# A nanobody against a bacterial histidine phosphatase family protein

The target is a bacterial protein of the histidine phosphatase family, possibly a single domain of it. Its site combines a basic pocket, an adjoining glycine-rich loop, and a flank of acidic and aromatic side chains.

Target sequence: MPAIEVRRHTMRTPGGNHLDQSGVTLARLVGANLGPFSMVVTSPVTRAYETALAMGFAVDRTDAHLGLIPDVVDHGVTWNAGFAEWARASHSEPAVARYCTVLHDWCAKVASALPGDETALLISHGGVVEAIAVGCMRNADPGEVHAWGGAVRYTEGVRLTFDTHTRQFTGCAVIRVEEAPPDR

Starting nanobody: DVQLVESGGGLVHPGGSLRLSCAASGRPLSTYDVGWFRQAPGKDREFVAAIIRGGDNTYYADSVQGRFTISRDNDKNSVYLQMNSLKPEDTAVYYCAAGRSYDDDLGEEDFKYWGRGTQVTVSS

Co-folded model of the target and the binder:
């Protein structure tokens, strides 16, 4: 099955737009065991673009779907809340539900365009990773979502498997990185 | 959604102090991250200090750590930058900025709303 691997960017200089040295070092450590990817797409935000480069991958394009969460959505979800809160908000907040649907549709297009059983790397932001997982895995039961755990840390993410026959996402594996520091 | 107005800039001698104010209208600043940035002539705009929504967590650039203090007054819908022990190198236009980022702190790309700036000049 084709897959998408969606990861949060690495660390940057506090208050700056560019990765700091610790962020580069973490991204390089993580990237050394990844790939190959047939497609690499990032948020247009500098820290996400640079994360892909620091991991060792050329960027095929940027896309605004992977960018910062719109204000109306951000107001509907608690900061750093994790997968279960995103799932809850997607059922109770119309703006969140709509956002998760838009992300699902975009991710399905990306996965459908992959040749064979290949994987796309998508570099995005905390919150967006969780929204993508919740949107794509809309049939996951609450126990499964709870087992995904807390919010993703730097370079962490999800791997989503896509069935091209049914055009559905059929699996979500959360990717944890032991070396990832807590949020600043 | 939010309009920001800076005030309190001016001319001060080295070693002096100034207090900058950032007053907001439209929405409560308590729901945004609020930062101060500055731009000296011929230089890129740089981060100075920020205070995070939902709490009192603060961050400072290394060049101002220990001399500048950011604070928030929710009743006045305002954020302040107390600048002590001012140096000529602190001369710049200072901008207040507000943003909401679910993801991370405090880069210039995370701030959607910007004031027009207030001039601070530190000169003998």
């Amino acid at each position: 099955m084709p897959a998408i691997e969606v990861r949060r960017h690495t660390m940057r200089t506090p208050g700056g737009n560019h990765l700091d040295q610790s962020g580069v070092t973490l991204a390089r450590l993580v990237g050394a065991n990844l790939g190959p990817f047939s497609m690499v797409v990032t948020s247009p935000v500098t820290r996400a673009y640079e994360t892909a480069l620091a991991m060792g991958f050329a960027v095929d394009r940027t896309d605004a779907h992977l960018g910062l969460i719109p204000d109306v959505v951000d107001h509907g979800v608690t900061w750093n809340a994790g997968f279960a809160e995103w799932a809850r908000a997607s059922h109770s907040e119309p703006a969140v539900a709509r956002y998760c649907t838009v992300l699902h549709d975009w991710c399905a297009k990306v996965a459908s365009a992959l040749p064979g059983d290949e994987t796309a790397l998508l570099i995005s932001h905390g919150g967006v990773v969780e929204a993508i997982a919740v949107g794509c895995m809309r049939n996951a039961d609450p126990g499964e979502v709870h087992a995904w755990g807390g919010a993703v840390r730097y370079t962490e993410g999800v791997r989503l498997t896509f069935d091209t026959h049914t055009r559905q996402f059929t699996g979500c594996a959360v990717i944890r990185v032991e070396e990832a520091p807590p949020d600043r | 959604d939010v309009q920001l107005v800076e005030s309190g800039g001016g001319l001060v001698h080295p070693g002096g102090s100034l207090r900058l104010s950032c007053a907001a209208s439209g929405r409560p600043l308590s729901t945004y991250d609020v930062g101060w940035f500055r731009q000296a002539p011929g230089k890129d705009r740089e981060f100075v200090a920020a205070i995070i929504r939902g709490g009192d967590n603060t961050y400072y650039a290394d060049s101002v750590q220990g001399r500048f203090t950011i604070s928030r007054d929710n009743d006045k819908n305002s954020v302040y930058l107390q600048m002590n022990s001012l140096k000529p190198e602190d001369t710049a236009v200072y901008y207040c900025a507000a943003g909401r980022s679910y993801d991370d702190d405090l880069g210039e790309e995370d701030f959607k709303y910007w004031g027009r700036g207030t001039q601070v000049t530190v000169s003998s």

Numbering runs sequentially along each chain, without an antibody scheme. The structures and binding outcomes are all computational estimates, and none has been measured. Each variant is made from, and compared with, the best design so far, called the parent.

## CDR3 along the arginines and the glycine-rich loop

In the variant with D to H at position 110, predicted binding is far weaker than in the parent. The binder's D110 forms salt bridges with target R12 and R47, which a mostly neutral histidine is unlikely to replace. No reliable pose emerges, and the edit is dropped.

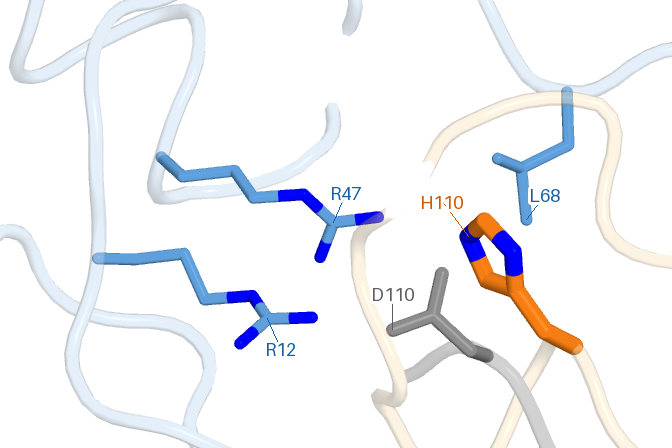
D to H at 110 near target R12, R47 and L68, with the old side chain gray, the new one orange and target residues blue. In every panel, a dashed line is a polar contact in that particular model; the description keeps to bonds found in a majority of the models.

With S to V at position 101 and D to T at position 110, the modelled complex weakens greatly. The parent's S101 hydrogen-bonds to target W79 through its backbone, which valine could in principle do too. Threonine removes the charge at 110, the likelier culprit, but the variant's pose is too uncertain to tell.

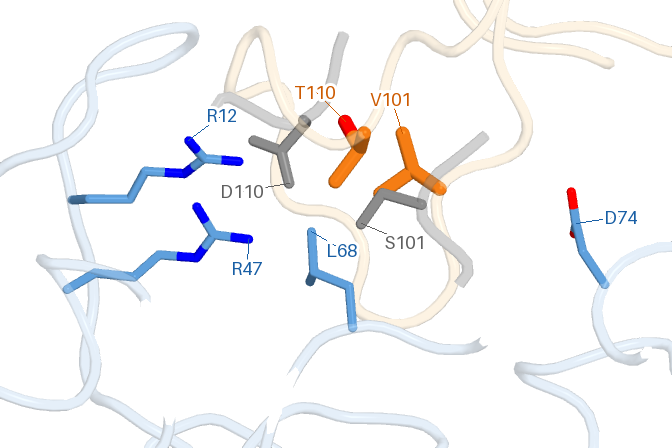
S to V at 101 and D to T at 110, with target R12, R47, L68 and D74.

Changing L to E at position 106 and E to V at position 109 produces much looser predicted binding. The binder's L106 only grazes the target, whereas its E109 lies against target N17, V45 and T46 and hydrogen-bonds to T46. Valine lacks that reach and polarity, though without a dependable pose neither edit can be singled out.

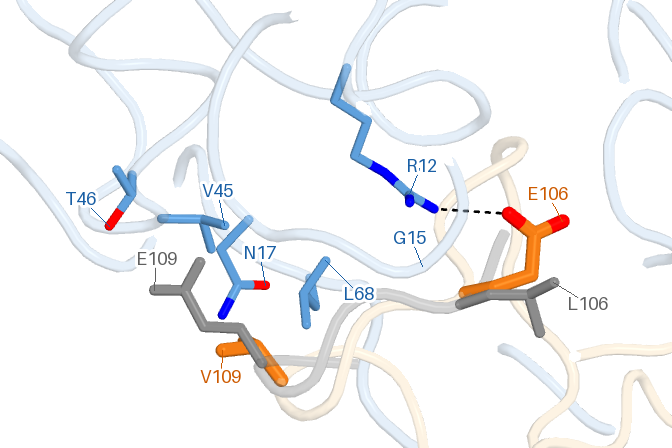
L to E at 106 and E to V at 109, with target R12, G15, N17, V45 and T46.

In the variant with D to N at position 105, the computed association is stronger. Asparagine keeps the backbone hydrogen bond to target R12 and now rests against R12 and P14, while the binder's D103 gains a salt bridge to R12. A neutral amide may sit more comfortably against this loop than a carboxylate. This variant becomes the parent.

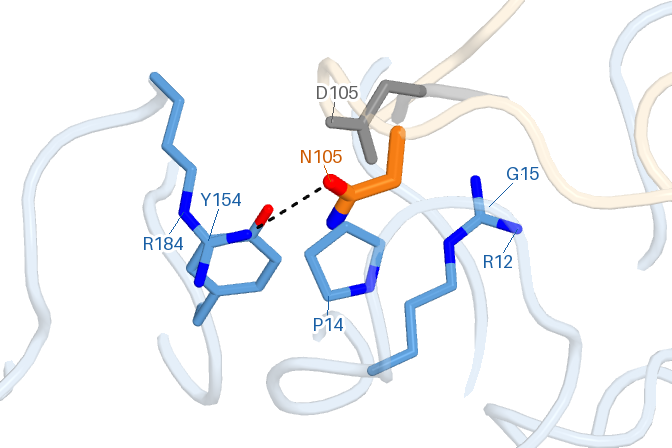
D to N at 105, with target R12, P14, G15, Y154 and R184.

## The pocket and the bases of CDR1 and CDR3

With R to L at position 100 and D to M at position 103, the predicted complex weakens sharply and cannot be placed reliably. In the parent, R100 pairs with target D74, and D103 with target R12 and R47. Hydrophobic side chains can make none of these salt bridges, though the cost of each edit is unresolved.

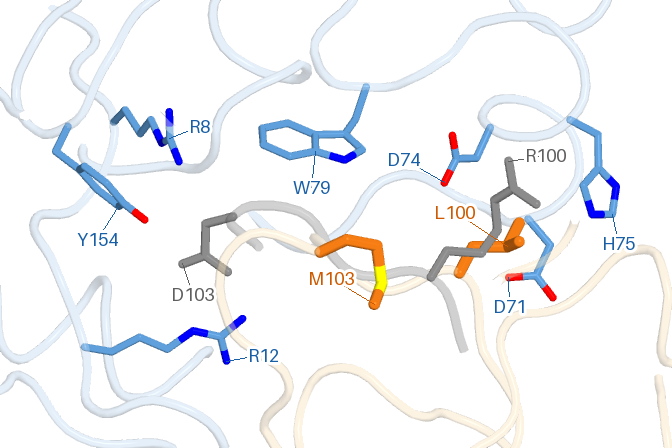
R to L at 100 and D to M at 103, with target R8, R12, D74, H75 and Y154.

Changing D to S at position 33, in CDR1, produces tighter predicted binding. Neither residue holds a steady contact, so the effect is presumably indirect. Next door, the binder's Y32 gains a hydrogen bond and packing with target H75, and its R53 settles against target W79, although its Y102 loses some contacts. The serine is carried forward.

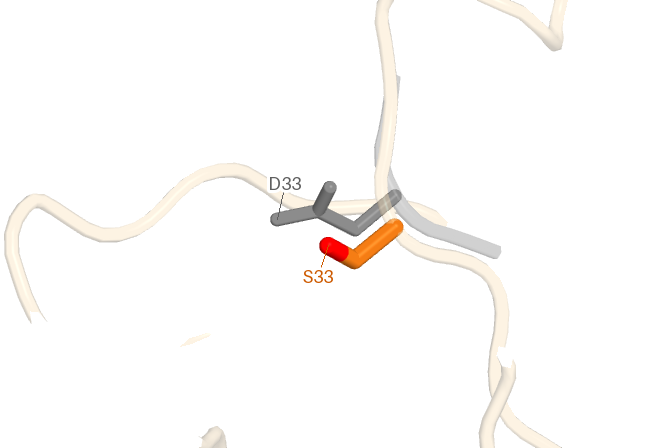
D to S at 33, with no target residue close enough to be drawn.

In the variant with Y to F at position 102 and L to I at position 106, modelled binding is far weaker. The phenylalanine lies against target I69, W79 and W86 but leaves N80 and G126, and isoleucine loses leucine's backbone hydrogen bond to target G15. The binder's Y32 also lets go of target D71 and H75. Both edits are set aside.

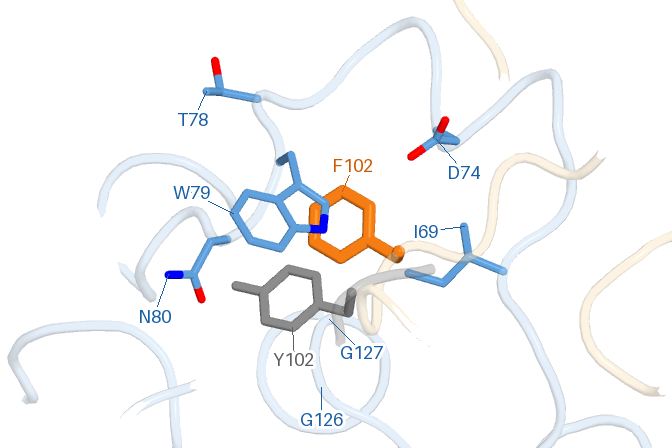
Y to F at 102, with target I69, D74, W79, N80, G126 and G127.

With L to I at position 106 and F to A at position 111, the predicted complex strengthens greatly. Isoleucine only brushes target R12 and G15, and position 111 has no steady contact either way, so local contacts do not explain the gain. CDR3 may be reseating, since its R100 and Y102 now lean on target W79 and Y102 hydrogen-bonds to target D74. Both edits enter the parent, and neither can take sole credit.

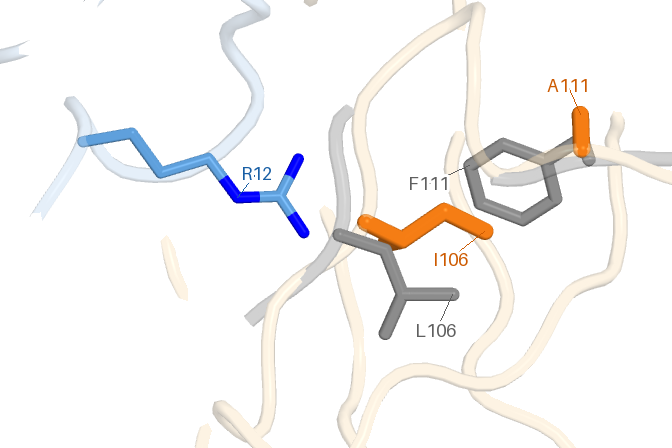
L to I at 106 and F to A at 111, with target R12.

## The flank around D74, H75 and W79

Changing Y to F at position 102, this time alone, produces looser predicted binding. The ring stays against target W79, G126 and G127 but loses the hydrogen bond to D74 and the contact with N80. The hydroxyl evidently helps, perhaps by positioning the ring, and tyrosine stays.

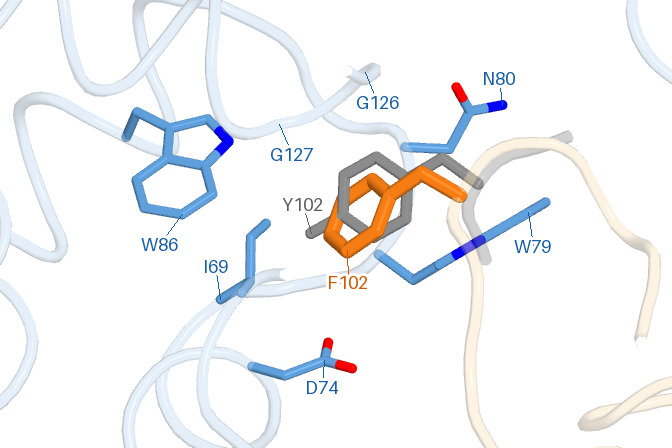
Y to F at 102, with target I69, D74, W79, N80 and W86.

In the variant with R to Y at position 100, computed binding is about as strong as in the parent. Tyrosine gives up the salt bridge to target D74, but still lies against D74 and W79 and hydrogen-bonds to D71 and the I69 backbone. The binder's R53 takes over pairing with D74. These exchanges seem to balance, and the parent keeps arginine.

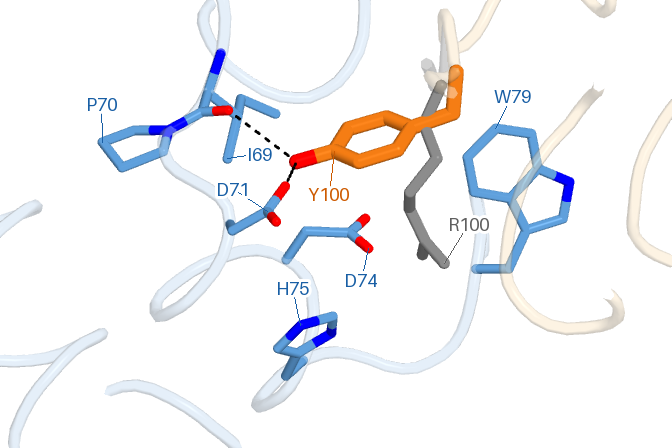
R to Y at 100, with target I69, D71, D74, H75 and W79.

With R to P at position 100 and D to R at position 103, the modelled complex weakens. Proline touches only target D74, without a salt bridge. The new arginine pairs with target E130 and D183, but forfeits the aspartate's bridge to R12 and approaches the like-charged R8. The new pairings apparently fail to cover the combined losses.

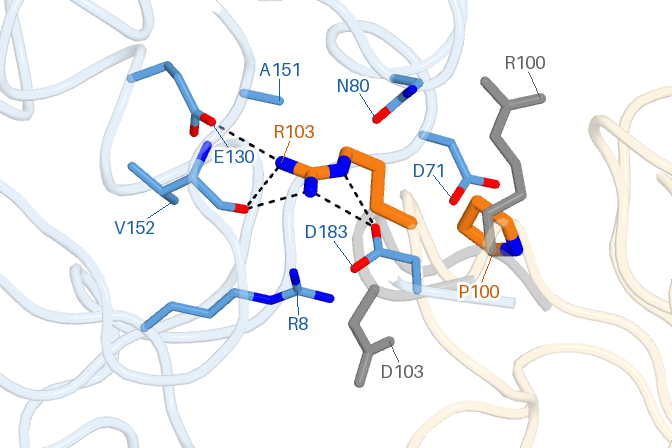
R to P at 100 and D to R at 103, with the old binder laid onto the new pose, near target R8, N80, E130 and D183.

Changing R to Y at position 100 and E to F at position 109 produces far looser predicted binding, with no trustworthy pose. Since Y100 alone is tolerated in this parent, suspicion falls on position 109. Phenylalanine is bulky and cannot reproduce glutamate's side-chain hydrogen bonding at target T46.

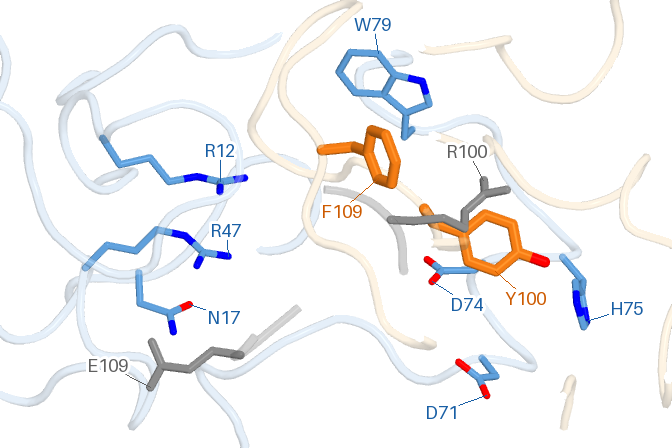
R to Y at 100 and E to F at 109, with target R12, N17, R47, D74 and W79.

In the variant with R to L at position 53, in CDR2, predicted binding is essentially unchanged. Both side chains rest on target W79, suggesting that nonpolar contact matters more here than charge. The parent is retained.

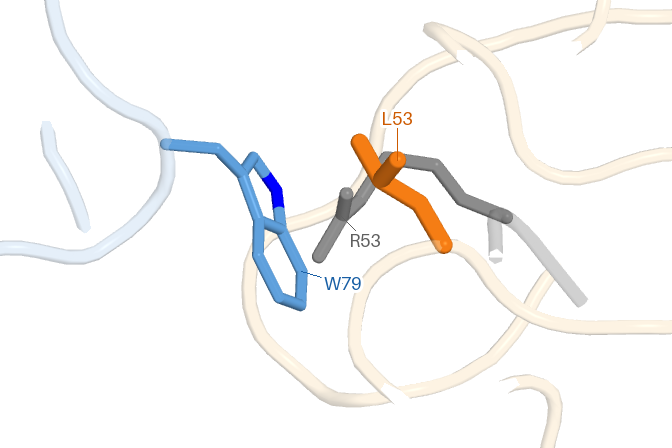
R to L at 53, with target W79.

## The edges of the site

With G to D at position 107, the computed complex weakens. Glycine skims the target's loop, while aspartate presses against G16 and N17 and forms salt bridges with R12 and R47. However, the binder's E108 loses its backbone hydrogen bond to target N17, and its D103 leaves target H9. The added side chain may crowd this turn, so glycine stays.

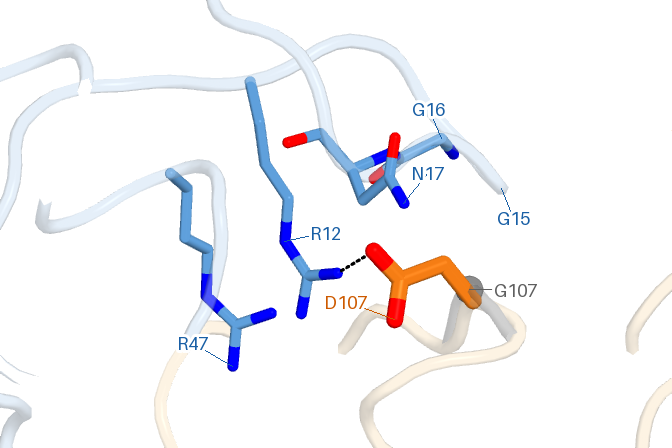
G to D at 107, with target R12, G15, G16, N17 and R47.

Changing D to N at position 104 and E to L at position 108 produces roughly equivalent predicted binding. Either residue at 104 makes only glancing contact with target W79, D183 and R184, while leucine loses E108's backbone hydrogen bond to target N17. These charges look dispensable, but the edits are not adopted.

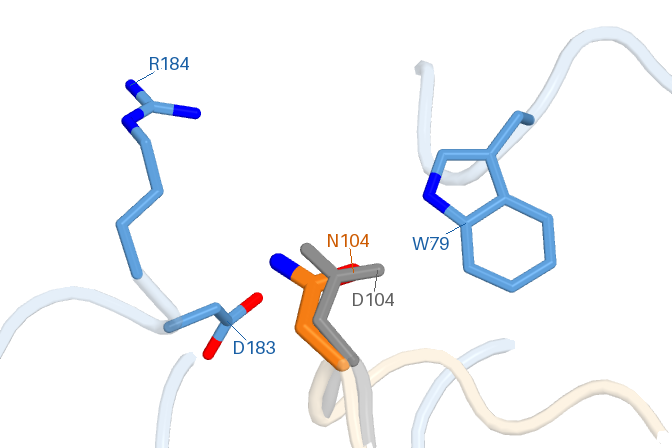
D to N at 104, with target W79, D183 and R184.

In the variant with R to T at position 27 and Y to P at position 32, modelled binding is weaker. The parent's R27 rests on target H75, and its Y32 packs against and hydrogen-bonds to D71 and H75. Neither replacement keeps a steady contact, which plausibly explains the decline, and both are dropped.

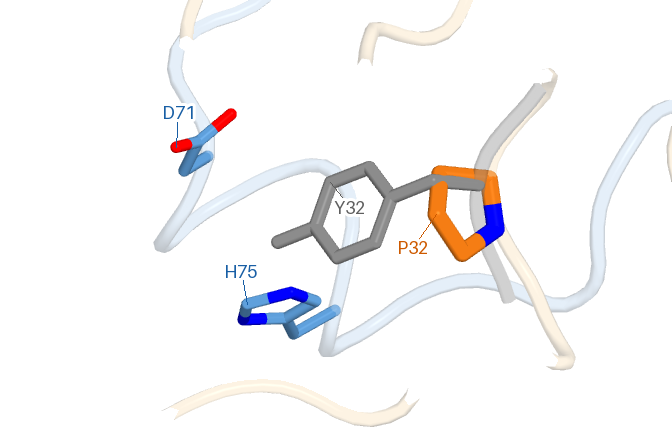
Y to P at 32, with target D71 and H75.

## The whole interface

The best design carries D to S at position 33, D to N at 105, L to I at 106 and F to A at 111. It is predicted to bind far better than the starting nanobody, with a confidently modelled interface.

Final nanobody: DVQLVESGGGLVHPGGSLRLSCAASGRPLSTYSVGWFRQAPGKDREFVAAIIRGGDNTYYADSVQGRFTISRDNDKNSVYLQMNSLKPEDTAVYYCAAGRSYDDNIGEEDAKYWGRGTQVTVSS

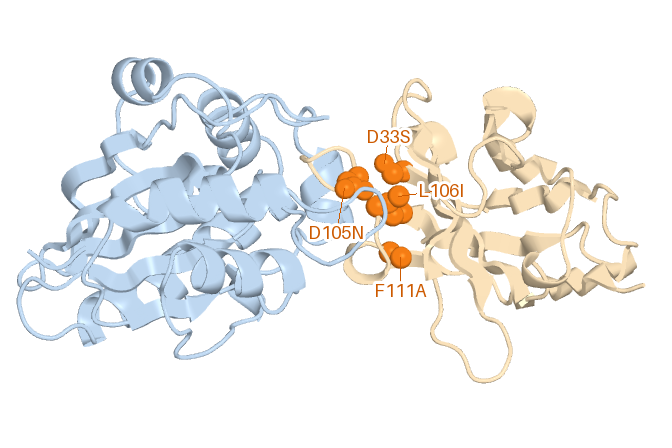
The final complex, with the target pale blue, the binder pale orange and side chains that differ from the start as orange spheres.

The predictions favor a binder whose CDR3 presents an aspartate at 110 to target R12 and R47 and a glutamate at 109 to T46. They probably also favor an aspartate at 103, though it is never changed alone. Along the glycine-rich loop, they prefer a neutral amide at 105 and glycine at 107.

On the flank, they favor tyrosine at 102, with its ring on target W79 and a hydrogen bond to D74, and CDR1 side chains such as Y32 that reach target D71 and H75. Position 100 accepts arginine or tyrosine, and 53 arginine or leucine. Serine at 33, and isoleucine at 106 together with alanine at 111, seem to help indirectly.

The models argue against removing the charge at 110, putting hydrophobic residues at 109, or stripping the hydroxyl from 102. Nor do they reward acidity everywhere, since aspartate at 107 lowers predicted binding despite its new salt bridges.